User: The target is a methylated-DNA--protein-cysteine methyltransferase, a DNA repair protein, from Hyphomicrobiales, and the binder is a minibinder.

Target: MNGHHIFETEFGFCGAGWSDAGLTHFVLPMPHPGGATERLAKHMPASAARMPTGAINDLIAAATRYFAGNREDFSHYPVDLSGQSPFHTSLYLTMRELAYGETTTYGMLCAKVGHPTATRETGVAMGRNPMPLIIPCHRVLAAGGRIGGFSAHGGLDTKRRMLALENARSPNPISDQASFSF

Starting binder: DEFERLIRKMLEALGYDVDPDRFIAFFYELLRENGIDPDDFVRRARAASEEAFRRFIEDFIMEFFSFLQEQNQ

Where do they meet?

Reply: The binder's fourth helix lies along target residues T119 to R128 and reaches Y106, G107 and the loop around A143. Binder F41, F53 and F56 gather around the target's F180. All structures and binding effects here are computed, and only experiments could confirm them.

User: With the starting binder as the template, what do F to Y at position 41 and F to N at position 56 do?

Reply: Predicted binding is greatly reduced, and no reliable pose emerges. Both original rings pack against target F180 and F182. Adding polarity probably disrupts this hydrophobic cluster, though either mutation could be responsible.

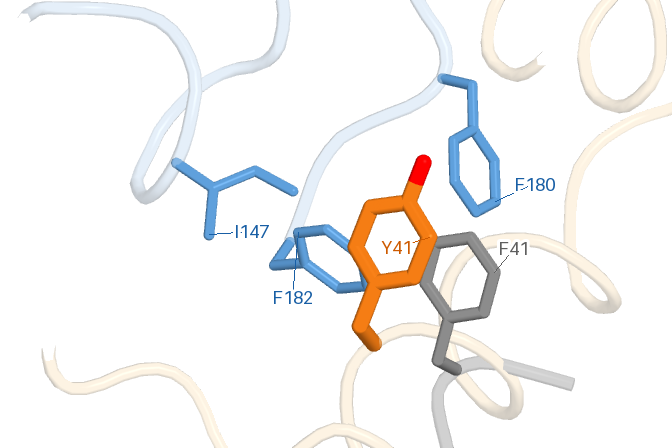
F to Y at position 41, overlaid on the template's pose near target I147, F180 and F182, with the old side chain gray, the new orange and target residues blue. These views use one predicted model apiece and draw its polar contacts as dashes; some don't hold up in repeat predictions, and the text doesn't count them.

User: What about R to Q at position 55 with E to F at position 58?

Reply: Predicted affinity decreases sharply. In the template's fourth helix, R55 has no lasting target contact and E58 only grazes target T119. The variant's placement is uncertain, and those sparse contacts don't explain the loss.

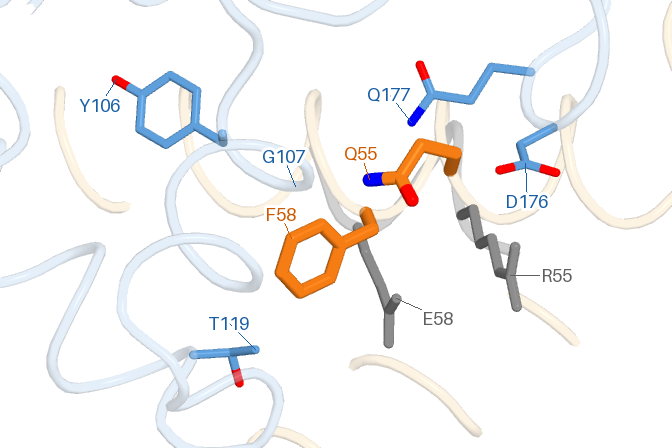
R to Q at position 55 and E to F at position 58, near target Y106, T119 and Q177.

User: And L to V at position 30 with S to F at position 66?

Reply: Predicted binding is essentially unchanged, so the template stays. V30, in the second helix, gains contact with target R146 and F182. F66 lies against target G123, M126 and G127 but lacks the hydrogen bonds S66 makes there. Binder D59 and F60 also leave target A142, so gains and losses may cancel.

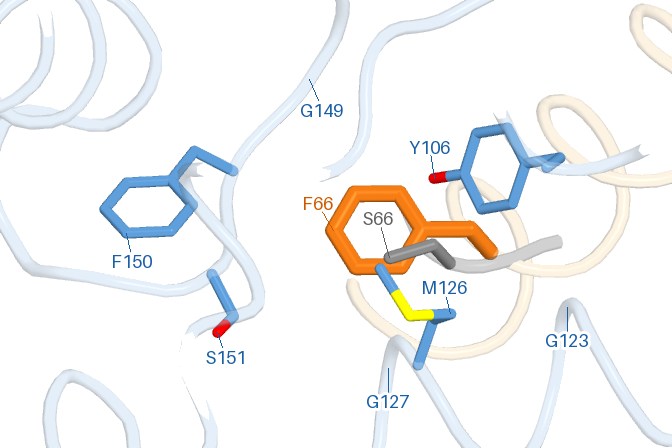
S to F at position 66, beside target G123, M126 and G127.

User: How does Y to H at position 16 fare?

Reply: The predicted effect is strongly negative, with no dependable pose. Y16, in a binder loop, rests against target T119 and hydrogen-bonds to it. Histidine's shorter, rigid side chain may be unable to make that bond.

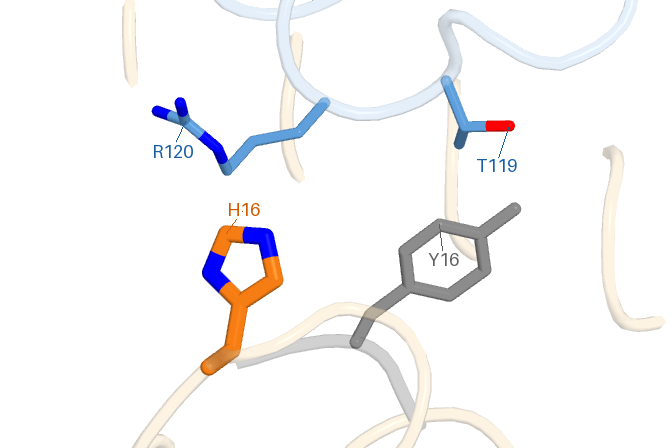
Y to H at position 16, overlaid on the template's pose by target T119 and R120.

User: And R to P at position 55?

Reply: This variant is inferior by the computed score. Neither residue holds a steady target contact, but binder F60 loses its packing on target A142. Proline lacks a backbone NH and may distort the fourth helix.

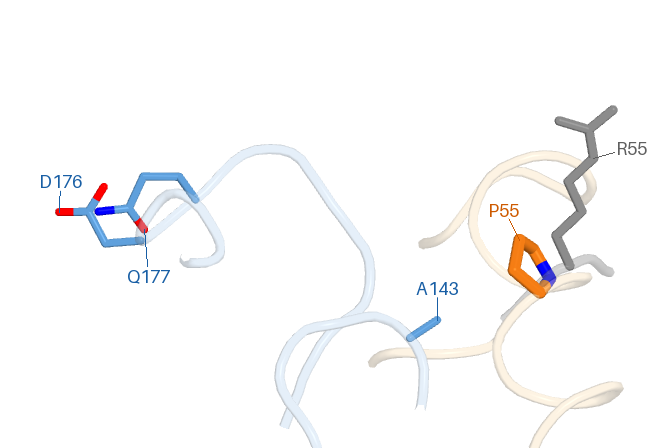
R to P at position 55, near target A143, D176 and Q177.

User: What happens with D to E at position 59 and S to H at position 66?

Reply: Predicted affinity holds about level. D59 hydrogen-bonds to the backbone of target G107 and A143, whereas the longer E59 bonds to T105 and the backbone of Y106 and G107. H66 trades serine's backbone partners for a bond to target Y106. These look like even exchanges, and neither is kept.

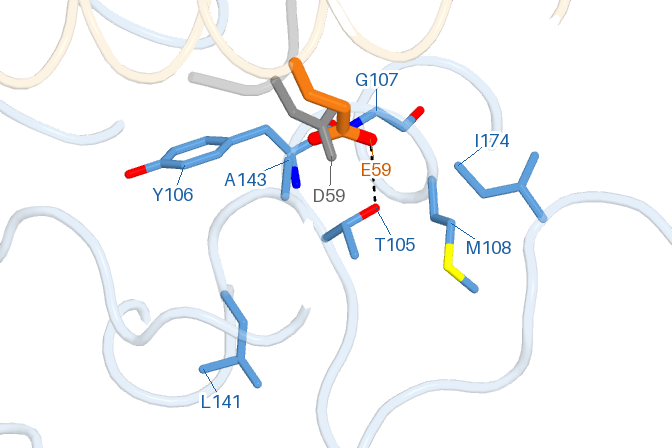
D to E at position 59, among target T105, Y106, G107 and A143.

User: What about D to N at position 59?

Reply: Predicted binding is severely reduced, and the model cannot place the binder confidently. Asparagine is about aspartate's size but neutral, with one accepting oxygen replaced by a donor. The target backbone around G107 probably favors a charged acceptor.

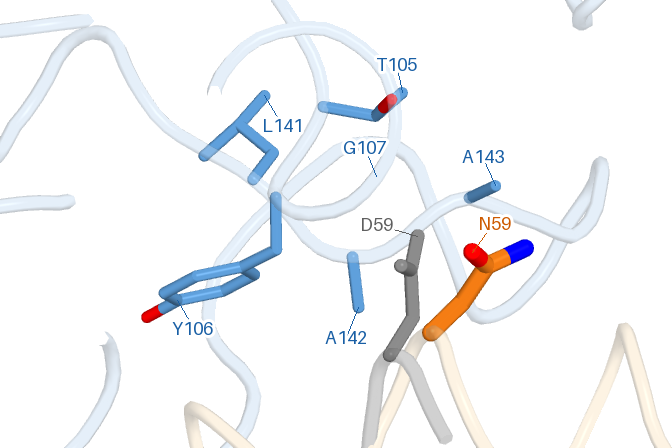
D to N at position 59, overlaid on the template's pose near target G107, A142 and A143.

User: And D to E at position 59 alone?

Reply: The predicted effect is neutral, leaving the template in place. E59 retains the bond to target G107 and swaps the one to A143 for T105, while binder E63 gains a salt bridge with target R146. Charge appears to matter more than length at position 59.

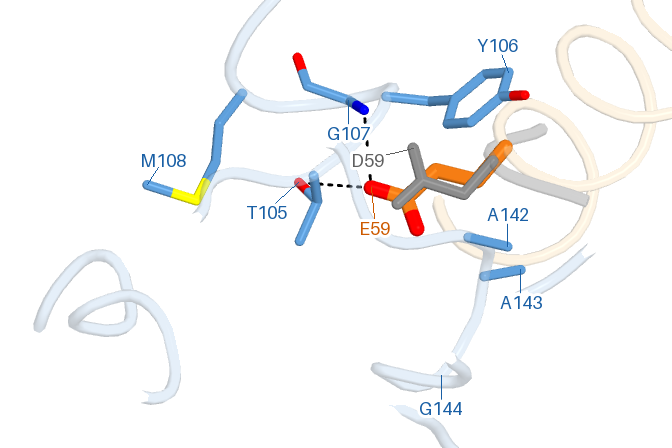
D to E at position 59, beside target T105, G107 and A143.

User: What does Q to E at position 69 do?

Reply: Predicted affinity increases, and this variant becomes the template. Late in the fourth helix, Q69 packs against target V124, G127 and R128 and hydrogen-bonds to that arginine. E69 preserves the packing and forms a salt bridge instead, so complementary charge is the likely benefit. Binder E70 also pairs with target K159, and binder D17 gains a backbone hydrogen bond with target R120.

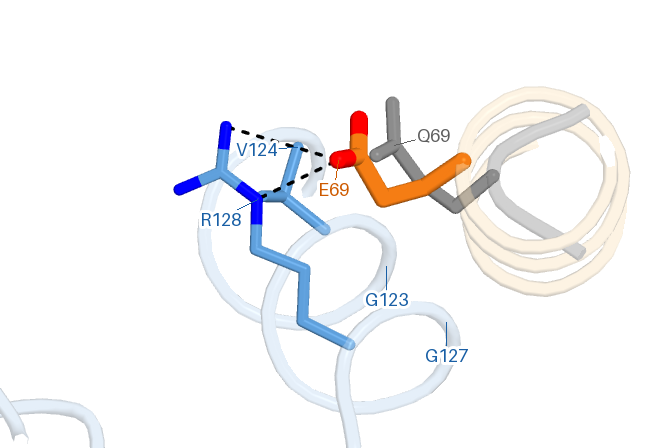
Q to E at position 69, with target V124, G127 and R128.

User: How about L to M at position 30 with I to L at position 36?

Reply: Predicted binding is about unchanged, and neither mutation carries forward. M30 touches target I147 just as L30 does, while loop residue 36 shifts from target I147 to F182. These swaps preserve hydrophobic character, which may explain the tolerance.

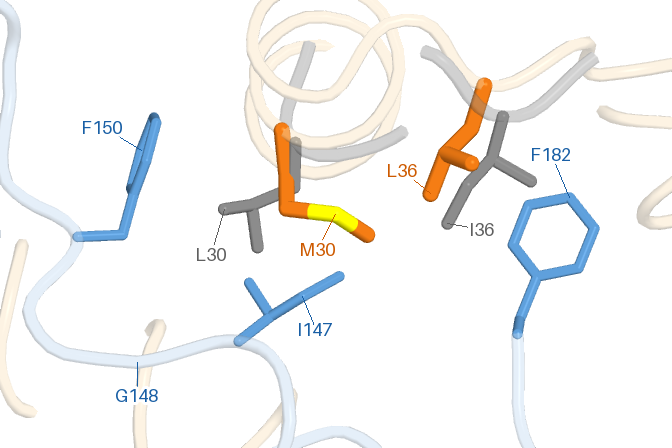
L to M at position 30 and I to L at position 36, near target I147 and F182.

User: And E to Q at position 33 with S to Q at position 66?

Reply: The predicted effect is positive, and both join the template. E33, in the second helix, only brushes target F150 and R160, and Q33 has no persistent contact. Q66 hydrogen-bonds to target Y106 while still packing on G123 and M126. Binder L30 and N34 also gain contact with target F182. H66 reaches Y106 too, without a net gain, so that bond may not be the whole explanation, and neither mutation can be credited separately.

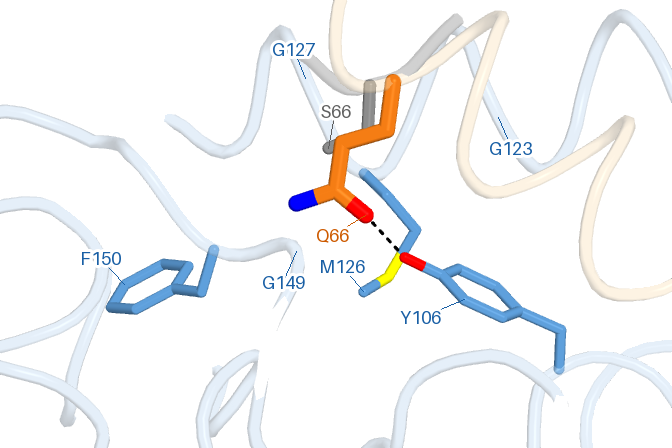
S to Q at position 66, among target Y106, G123 and M126.

User: What about F to Y at position 65?

Reply: By the computed score, it is far inferior to the template. Either ring packs against target R120 and G123, but binder D17 loses its salt bridge and backbone hydrogen bond with R120, and binder L30 leaves target F182. The hydroxyl may disturb the arrangement around R120 in this template.

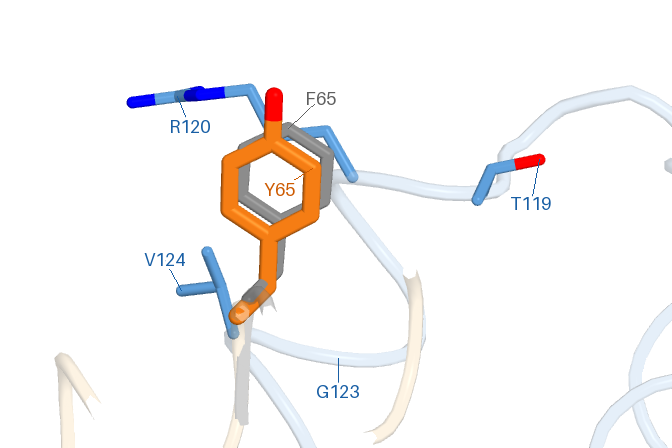
F to Y at position 65, beside target R120 and G123.

User: What comes of Y to Q at position 16 with M to S at position 62?

Reply: Predicted binding is improved, making this the template. Q16 gives up tyrosine's packing but keeps the hydrogen bond to target T119, perhaps through a flexibility histidine lacks. M62 packs against target Y106, T119 and T122; the smaller S62 still touches Y106 and bonds to T119's backbone. Binder R55 also gains a bond to the backbone of target A178. Small polar groups may suit this patch, though the mutations' shares are unresolved.

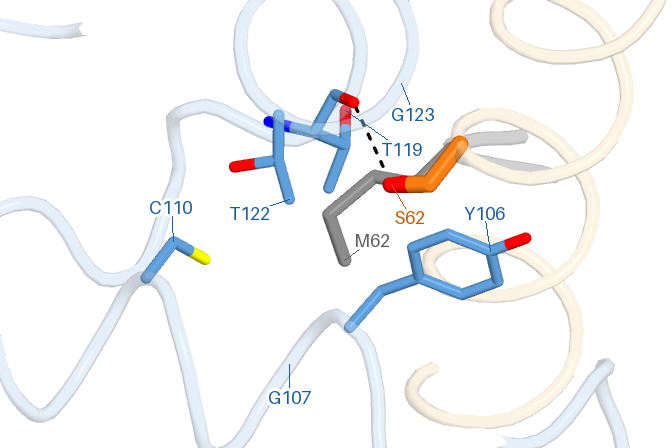
M to S at position 62, near target Y106, T119 and T122.

User: And N to E at position 34 with F to Y at position 65?

Reply: Predicted affinity stays roughly the same, so the template stands. E34 touches target F182 as N34 does, and Y65 keeps the packing on target R120 and G123. Binder D17 again loses its backbone bond to R120, but this time no salt bridge is lost. Tyrosine's cost apparently depends on context, whether that is E34 or the updated template.

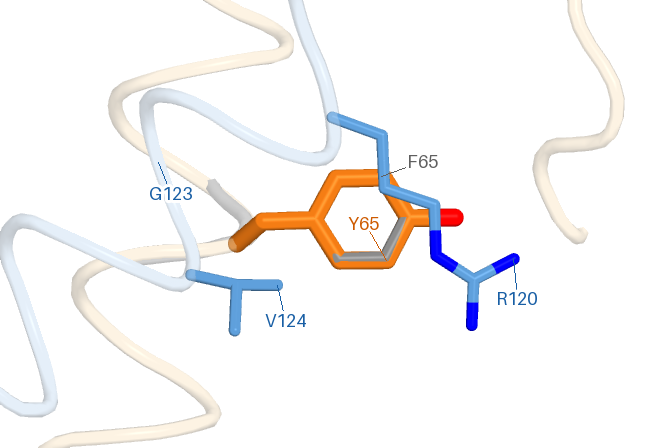
F to Y at position 65, with target R120, G123 and V124.

User: What does A to L at position 52 do?

Reply: Predicted affinity decreases steeply, and the mutation is dropped. A52, early in the fourth helix, sits against target S179 and F180, whereas L52 touches A178 instead. Binder L30 loses target R146 and F182, and binder D17 loses its backbone bond to target R120. The extra bulk probably shifts the fit, despite new contacts by binder D59 and F60.

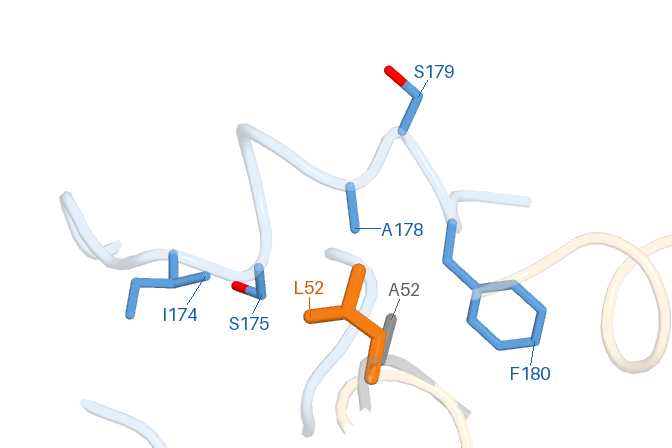
A to L at position 52, near target A178, S179 and F180.

User: Which design is best overall?

Reply: The current template, whose predicted binding is greatly improved over the start, with a confidently modelled interface. It carries Y to Q at position 16, E to Q at position 33, M to S at position 62, S to Q at position 66 and Q to E at position 69.

Final binder: DEFERLIRKMLEALGQDVDPDRFIAFFYELLRQNGIDPDDFVRRARAASEEAFRRFIEDFISEFFQFLEEQNQ

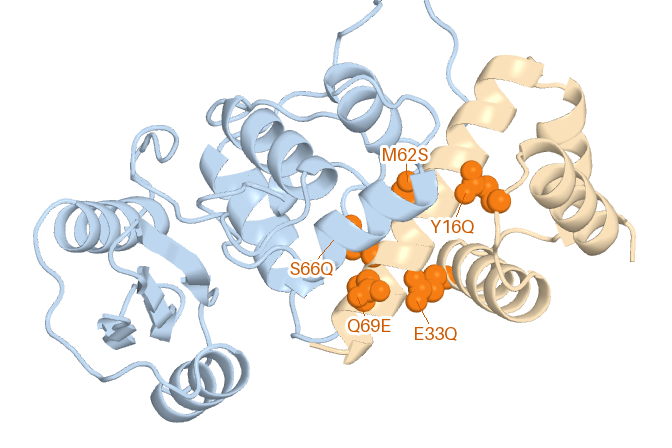
The final complex, with the target pale blue, the binder pale orange and the mutated side chains as orange spheres.

User: So what does this target want from a binder?

Reply: The predictions favor hydrophobic rings at binder positions 41, 53 and 56 around target F180 and F182, with a small residue at 52. They favor acids at 59, against the backbone of target G107, and at 69, opposite target R128, along with D17 pairing with target R120. Glutamine at 16 and serine at 62 suit target T119, and glutamine at 66 suits target Y106, though each gain comes from paired mutations. Phenylalanine is the safer choice at 65.

They disfavor asparagine at 59, histidine at 16, leucine at 52 and proline at 55. Tyrosine at 41 with asparagine at 56, and glutamine at 55 with phenylalanine at 58, are also combinations to avoid.